# An antibody Fv against a bacterial COQ10 START domain protein

The binder covers a patch of helices and adjoining loops, drawn from both ends of the target's sequence, where acidic side chains and lysines lie among hydrophobic residues. The target is a bacterial coenzyme Q-binding protein of the COQ10 START domain family, and the binder is an antibody Fv. Every structure and effect on binding described here comes from computation, not experiment.

Target sequence: MKIYELNVSHQVNAPIEEVFDFFSKPENLSKITPAKMGFNVLTPSPIKMQRGALIEYTIKVFGLPLRWRTLITTYEPPKKFVDEQLKGPYSFWHHTHTFKPNKDGVLISDVVKYSIPLGILGRALHYIWIRNDLNRVFNYRKEVIDKIFTKNEVKKSKEHK

Starting design: VH: EVQLVQSGAEVKKPGASVKVSCKASGYTLTSYRLHWVRQAPGQGLEWIGYIITANGRTTYRRKFQGRVTMTADTSTSTVYMELSSLRSEDTAVYYCARLTVGSYDKTYWGQGTLVTVSS VL: DVQVTQSPSSLSASVGDRVTITCRSSQSLSLNPKLYFLSWYLHKPGKAPQLLIYEASKRASGVPDRFSGSGSGTDFTLTISSLQPEDFATYYCQQSKSSPYTFGQGTKVEIK

Backbone model:
Amino acid sequence: MKIYELNVSHQVNAPIEEVFDFFSKPENLSKITPAKMGFNVLTPSPIKMQRGALIEYTIKVFGLPLRWRTLITTYEPPKKFVDEQLKGPYSFWHHTHTFKPNKDGVLISDVVKYSIPLGILGRALHYIWIRNDLNRVFNYRKEVIDKIFTKNEVKKSKEHK
Amino acid sequence: EVQLVQSGAEVKKPGASVKVSCKASGYTLTSYRLHWVRQAPGQGLEWIGYIITANGRTTYRRKFQGRVTMTADTSTSTVYMELSSLRSEDTAVYYCARLTVGSYDKTYWGQGTLVTVSS
Amino acid sequence: DVQVTQSPSSLSASVGDRVTITCRSSQSLSLNPKLYFLSWYLHKPGKAPQLLIYEASKRASGVPDRFSGSGSGTDFTLTISSLQPEDFATYYCQQSKSSPYTFGQGTKVEIK
């Protein structure tokens, strides 16, 4: 079973609990996921985030709606949580969310470990499509997170005229 | 229980400065940014700016840039807003607030501080 | 700067009336179909403002369900389905898409 890994990080100029509170609400994940993914939370709000929380979604894979069920296996506010797939499109899915405070706000880190069904066909799909699609999703997430936490106010390096 | 308690009313002359305090309790001051909002008599609400209390970084509305300074003292859980070169149109009730950013569904406001600028 | 303009500036209504207030933004306050940077506040003299609606349509904690928000893009609406005595106040929309986080000029709801 081939296990792939995606590592991304993103610096956000905001207090750690503002950032953690946003990411720890599953209903907010759809707000930072591209609409083409068809990402919808099925579990009724409000969802109590804790170790053992069970969250169901739908997503579109090749235009087909699929259920995705995840379990929160680690919940350490405001620093970390982990979600793992119980049922869904991957053979294996393990997503670590880490929030590290620093002088510029919070460094958000995502480590996704995943494997794809279908053996050799799965490897071809990963190379051609899935890896690029996941990168696209995380780049979109980065852009939206900047808008939410008002990083636009800081992107101008020559504001002292 | 989250509370924001502000300093008392002030009367100032044009050209002076005022420093309004906002003491936070019921939460860790550095966990959330604090905003300042004012309302002049007969006017609507006006956003002034915010401070990220964890690192002291500030963002001010352009019309206040150069006249407003926000600082935080984490040892006393208190944020200060100082407004200088006061004019009569600065007469207002000034509020500190923990406002919604993104998906937060609660806000917390200080009781307000009346600043009167008169000659 | 993103400007938000409310309509009407004031209105007179009776207890039990349906009240509608609109807010128009100079720029889209939507980043995607699920994310809106518009809030509605209630403000009474001598009291701090109170959040009613966030993300255009979501009621804040403890807000009665007679308050509802709708709209997208640049046009937003606050509706009070059956006005109560405690609802006579000034209402503000606020955009939070970009600094400065501007408020509308306010809508005063008065007893007829």

Binder residues carry the prefix H: for the heavy chain or L: for the light chain, and residues without a prefix belong to the target. Numbering is sequential along each chain and follows no antibody scheme. Each trial makes substitutions in the template, the best design so far, and is compared with it.

## The acidic side chains and the Pro15 loop

Trial 1 combines H:p.Arg57Ser with L:p.Lys34Tyr, and the complex is predicted to form less readily. H:Arg57, in CDR-H2, lies against Asp104 in a salt bridge, whereas serine finds no stable partner. In CDR-L1, tyrosine keeps the contacts of L:Lys34 with Ser30, Lys31 and the Phe39 backbone, but loses the hydrogen bond to Asn40. Heavy-chain contacts with Glu17, Phe149 and Glu153 also lapse. The cost cannot be divided between the substitutions, and neither is kept.

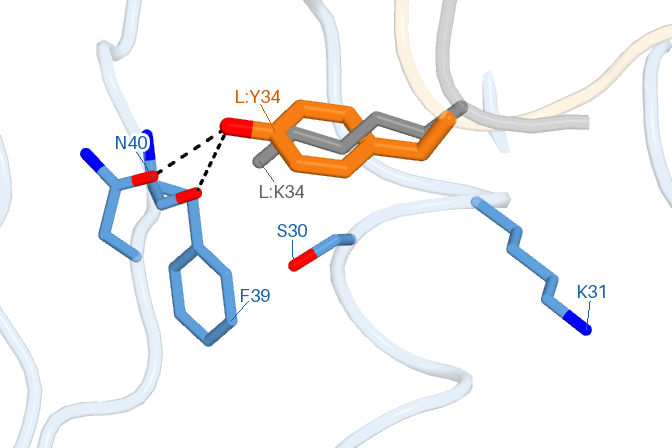
L:p.Lys34Tyr is shown with the old side chain in gray, the new one in orange, and target Ser30, Lys31, Phe39 and Asn40 in blue. Throughout, dashed lines are the polar contacts of just the one model drawn; the text counts only contacts that most of the models share.

Trial 2 places H:p.Tyr50Phe on the binder: predicted binding is flat against the template. H:Tyr50, in CDR-H2, rests against Glu153 and hydrogen-bonds to it. Phenylalanine preserves the ring contact but has no hydroxyl to make the bond, which suggests that this bond adds little. The template stays as it is.

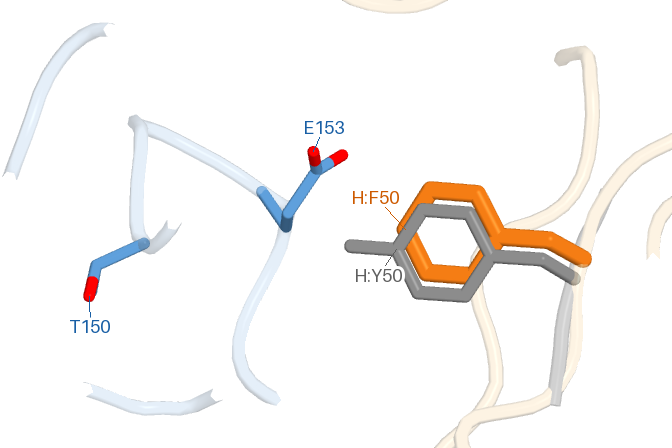
H:p.Tyr50Phe is shown beside target Thr150 and Glu153.

Trial 3 tries H:p.Arg33Val; modelled binding to the target drops. H:Arg33, in CDR-H1, holds Glu18 through a salt bridge and a backbone hydrogen bond. Valine, short and uncharged, only leans on Pro15. H:Tyr32 also loses its hydrogen bond to Asp21, and H:Tyr50 lets go of Glu153. The arginine may therefore both match the target's charge and steady nearby contacts. It is retained.

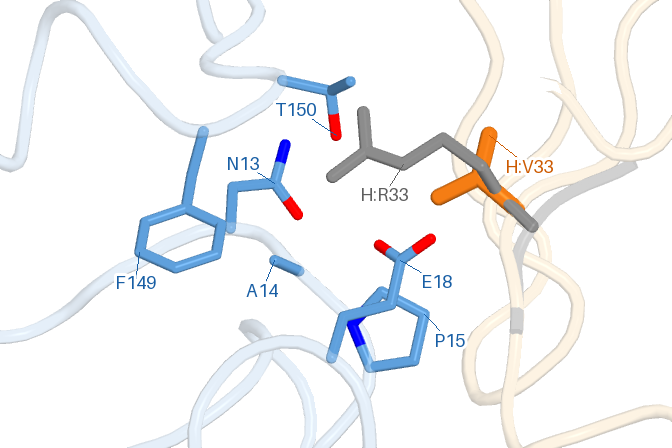
H:p.Arg33Val is shown among target residues including Pro15, Glu18 and Phe149.

In trial 4 the binder undergoes H:p.Ile52Pro, and the complex is expected to form far less readily. H:Ile52, in CDR-H2, sits against Asn13 and Pro15. The variant cannot be placed reliably on the target, so its contacts are unknown. Proline restricts the backbone and lacks an amide hydrogen, so it may distort the loop as well as remove the isoleucine's packing. It is discarded.

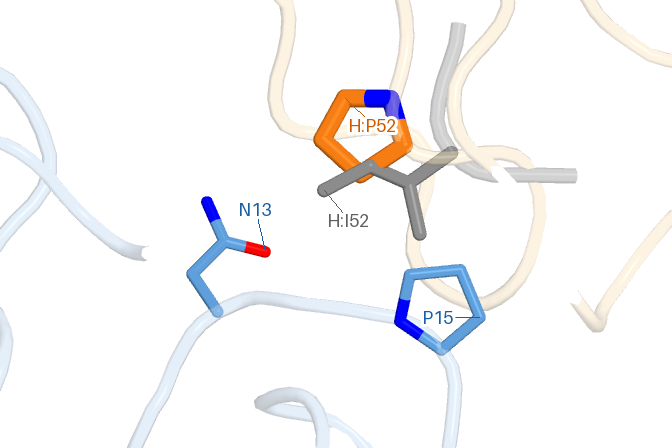
H:p.Ile52Pro is shown with target Asn13 and Pro15.

## CDR-H1 and the light-chain flank

Trial 5 introduces H:p.Ser31Tyr: predicted binding is up on the template. H:Ser31, in CDR-H1, touches Glu17 and hydrogen-bonds to it. Tyrosine gives up that bond but lies across both Ile16 and Glu17 at the start of a target helix. Covering the hydrophobic isoleucine plausibly outweighs a small polar contact. This variant becomes the template.

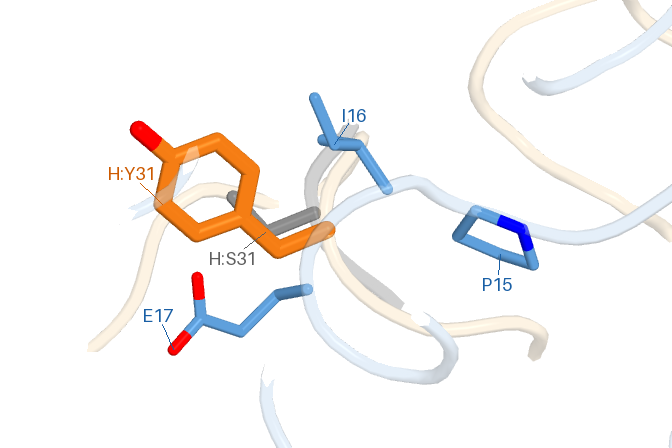
H:p.Ser31Tyr is shown beside target Pro15, Ile16 and Glu17.

Trial 6 tries L:p.Lys34Tyr alone; binding holds steady in the model. Both side chains rest on Ser30 and Lys31. Tyrosine here exchanges the hydrogen bond to the Phe39 backbone for contact with Ala35, while L:Ser98 comes to touch Asn152. The position appears tolerant, although the altered template prevents a clean comparison with trial 1. The lysine stays.

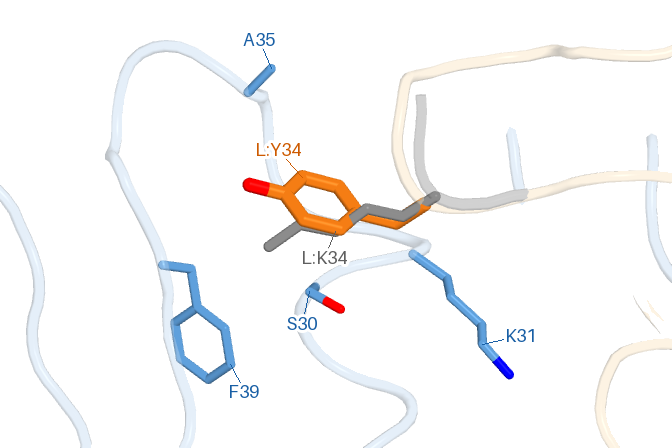
L:p.Lys34Tyr is shown with target Ser30, Lys31, Ala35 and Phe39.

With H:p.Thr30Gln in trial 7, the complex is predicted to form less readily. Threonine and glutamine alike only graze Pro15 from this CDR-H1 position, so the contacts do not explain the decline. The template keeps its threonine.

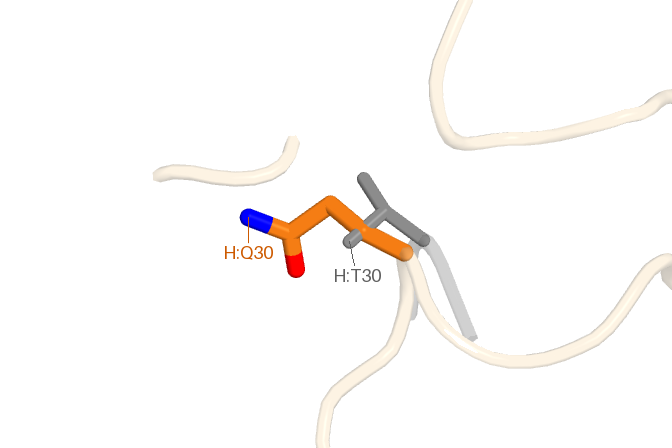
H:p.Thr30Gln is shown with no target residue near enough to be drawn.

Trial 8 pairs H:p.Tyr31Trp with L:p.Ser96Gly: computed binding is sharply down against the template. Tryptophan still meets Glu17 but no longer covers Ile16, and glycine in CDR-L3 loses the serine's glancing contact with Lys151. Packing also disappears between H:Arg33 and Glu18, and between H:Val101 and Phe149. The larger ring may fit poorly, or glycine may loosen its loop, but the trial cannot separate these possibilities. Both substitutions are dropped.

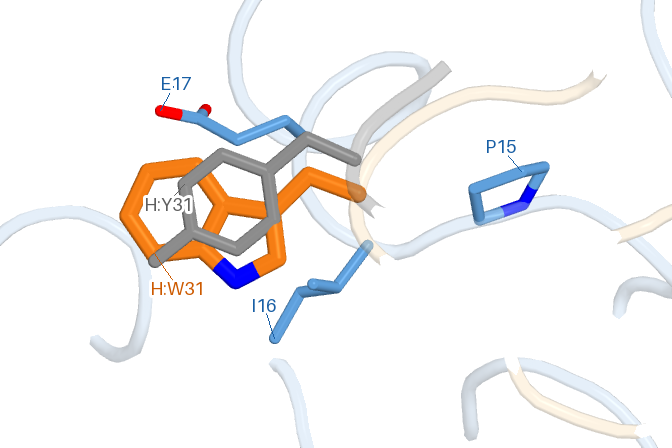
H:p.Tyr31Trp is shown beside target Pro15, Ile16 and Glu17.

Trial 9 tries H:p.Tyr32Arg with H:p.Arg33His; modelled binding falls steeply. In the template, H:Tyr32 lies on Glu17 and Glu18, while H:Arg33 engages Pro15, Glu18 and the Phe149 backbone. In the variant, H:Arg32 touches Pro15 and takes over the Glu18 salt bridge, leaving histidine to bond with the Thr150 backbone. The binder shifts: H:Tyr31 moves from Glu17 to Pro15, Asn102 and Gly105, and H:Ile52 leaves Asn13 and Pro15. A salt bridge from the neighbouring position seems insufficient to preserve the arrangement, and the template stands.

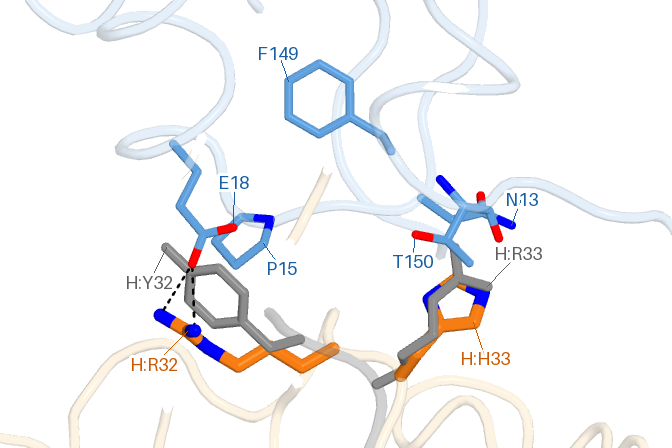
H:p.Tyr32Arg and H:p.Arg33His are shown near target Pro15, Glu18, Phe149 and Thr150, with the old binder laid onto the new pose.

When the binder undergoes H:p.Arg33Ile in trial 10, the complex is expected to form far less readily. No dependable placement emerges for this variant. Isoleucine has neither the charge to pair with Glu18 nor a side-chain donor for the Phe149 backbone. As with valine, the likely lesson is that a branched hydrocarbon cannot replace arginine's long polar reach. H:Arg33 remains.

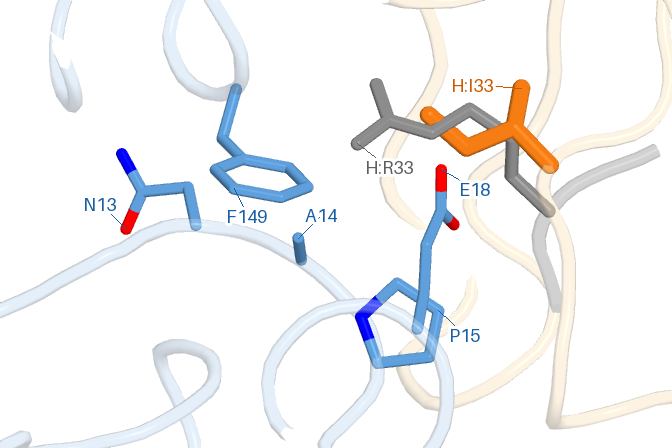
H:p.Arg33Ile is shown with target Asn13, Ala14, Pro15, Glu18 and Phe149.

## Around target Lys151

Trial 11 joins H:p.Arg57Ser to L:p.Tyr101Trp: predicted binding is up on the template. Serine trades the Asp104 salt bridge for a hydrogen bond to Asn13. In CDR-L3, tryptophan lies against Lys151 as tyrosine does, perhaps covering more of its hydrocarbon stem. Elsewhere, H:Val101 gains contact with Glu18 and H:Arg33 loses contact with Pro15. Neither substitution can claim the gain alone, and the same serine belongs to the unfavorable pair of trial 1. Both pass into the new template.

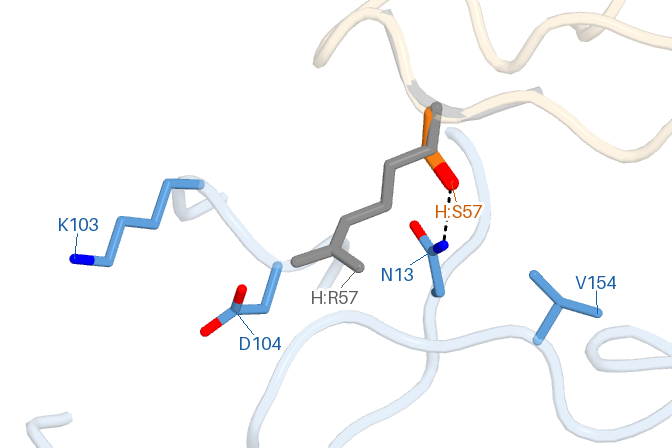
H:p.Arg57Ser is shown with target Asn13, Lys103, Asp104 and Val154.

Trial 12 tries H:p.Arg33Tyr with H:p.Tyr50Asp; binding drops sharply in the model. H:Tyr33 keeps the arginine's hydrogen bonds with Glu18 and Phe149 and spreads over Ala14, Pro15, Glu18 and Lys151, but cannot form a salt bridge. H:Asp50 forms one with Lys151, which H:Tyr50 only brushes, while L:Ser96 loses its backbone hydrogen bond to that lysine. The missing charge opposite Glu18 is a plausible cause, though the cost of stripping water from aspartate may contribute. Neither is kept.

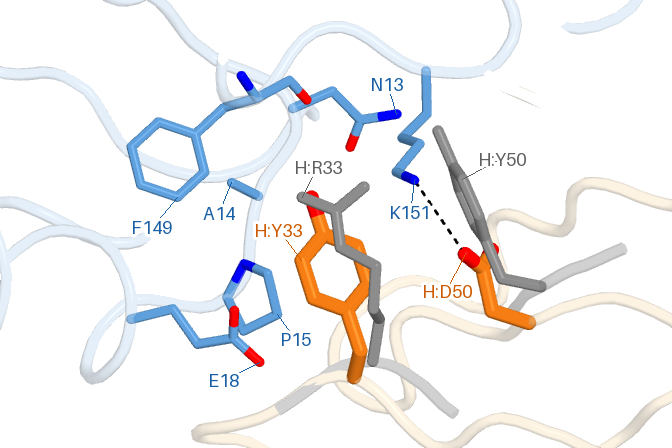
H:p.Arg33Tyr and H:p.Tyr50Asp are shown among target residues including Pro15, Glu18, Phe149 and Lys151.

With H:p.Val101Tyr in trial 13, the complex is predicted to form about as readily as before. H:Val101, in CDR-H3, touches Glu18 and Phe149. Tyrosine keeps Phe149 and reaches Ile148 and Lys151 at the expense of Glu18, while H:Arg33 regains Pro15. The gains and losses apparently balance, and the template retains valine.

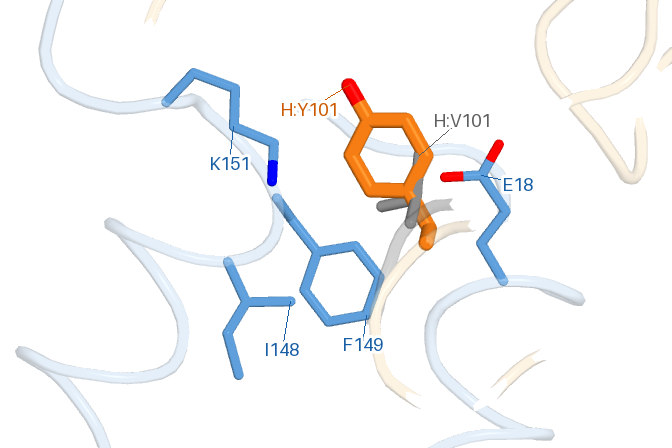
H:p.Val101Tyr is shown with target Glu18, Ile148, Phe149 and Lys151.

## The helical surfaces

Trial 14 brings together H:p.Tyr32Arg and L:p.Phe37His: computed binding is far below the template's. H:Tyr32 covers Glu17 and Glu18, and L:Phe37, in CDR-L1, rests on Ile148. The variant's position on the target is too uncertain for contacts to be assigned. More polar residues may spoil the packing at either site. H:p.Tyr32Arg also accompanies the large decline in trial 9, but is isolated in neither case. The pair is discarded.

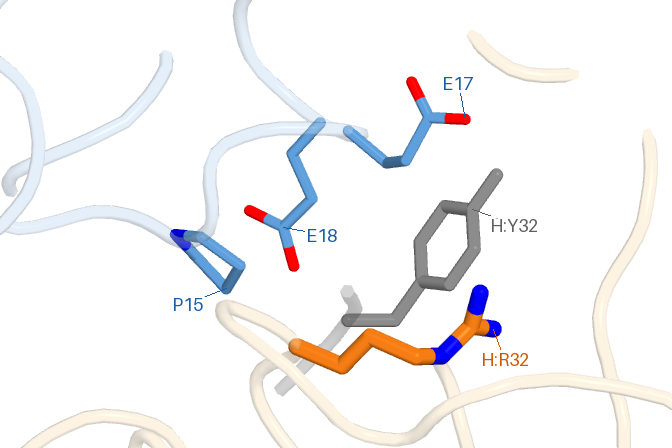
H:p.Tyr32Arg is shown near target Pro15, Glu17 and Glu18, with the variant laid onto the earlier design's pose.

Trial 15 tries L:p.Asn32Ala; modelled binding holds steady. L:Asn32, in CDR-L1, hydrogen-bonds to Tyr140 and the Lys31 backbone, whereas alanine merely skims these residues and Val144. L:Lys34 also loses its hold on Ser30, Lys31 and Phe39. New heavy-chain contacts may compensate, since H:Tyr31 reaches Pro78, H:Arg33 meets Pro15 and H:Ser103 bonds to Asp21. The template is unchanged.

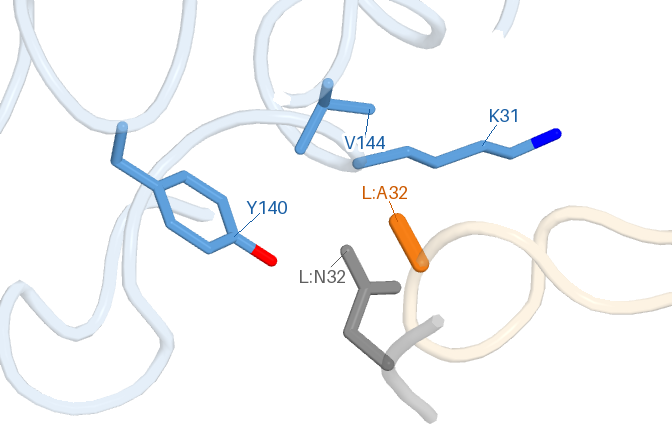
L:p.Asn32Ala is shown with target Lys31, Tyr140 and Val144.

In trial 16 the binder undergoes H:p.Thr53Pro and H:p.Tyr104Gln, and the complex is predicted to form more readily. In CDR-H3, H:Tyr104 lies against Glu18 and Asp21 and bonds to the backbones of Glu17 and Glu18. Glutamine replaces all this with a hydrogen bond to Asp21. Neither H:Thr53 nor H:Pro53 has a lasting target contact, so any effect there is probably through the shape of CDR-H2. H:Arg33 gains Pro15, and H:Ile52 loses Ala14. These contacts do not clearly explain the gain or show which substitution supplies it. Both are carried forward.

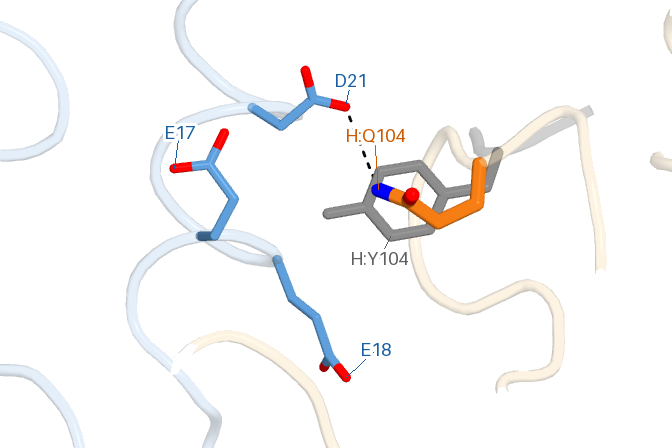
H:p.Tyr104Gln is shown with target Glu17, Glu18 and Asp21.

## The interface as a whole

The variant from trial 16 is the best of the series. It carries H:p.Ser31Tyr, H:p.Thr53Pro, H:p.Arg57Ser, H:p.Tyr104Gln and L:p.Tyr101Trp. Its predicted binding is far better than the starting design's, and its interface is modelled with confidence.

Final design: VH: EVQLVQSGAEVKKPGASVKVSCKASGYTLTYYRLHWVRQAPGQGLEWIGYIIPANGSTTYRRKFQGRVTMTADTSTSTVYMELSSLRSEDTAVYYCARLTVGSQDKTYWGQGTLVTVSS VL: DVQVTQSPSSLSASVGDRVTITCRSSQSLSLNPKLYFLSWYLHKPGKAPQLLIYEASKRASGVPDRFSGSGSGTDFTLTISSLQPEDFATYYCQQSKSSPWTFGQGTKVEIK

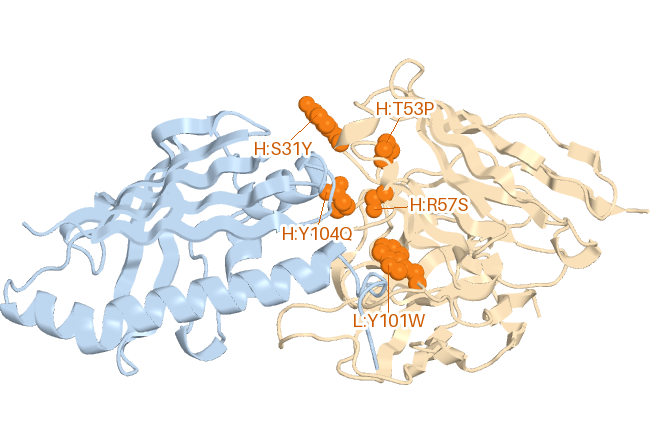
The final complex is shown with the target in pale blue, the binder in pale orange, and side chains that differ from the start as orange spheres.

The predictions favor an interface centred on target Pro15 through Glu18. H:Arg33 supplies a long, positive side chain for Glu18, H:Tyr31 lays a ring across Ile16 and Glu17, H:Tyr32 covers both glutamates, and H:Ile52 provides hydrophobic packing at Pro15. They also favor a small polar H:Ser57 near Asn13 together with a broad L:Trp101 on Lys151, and H:Pro53 together with a neutral hydrogen-bond donor, H:Gln104, at Asp21. These are supported only as pairs.

There appears to be latitude at H:Val101, L:Asn32 and L:Lys34, and in the hydroxyl of H:Tyr50. The predictions argue against replacing H:Arg33, putting proline in place of H:Ile52, or putting glutamine in place of H:Thr30. Less certainly, because the evidence comes from paired substitutions, they disfavor H:Trp31, H:Arg32, H:Asp50, L:His37 and L:Gly96. On this surface, they favor preserving the charge pairing at Glu18 and the packing around it over simply adding contacts.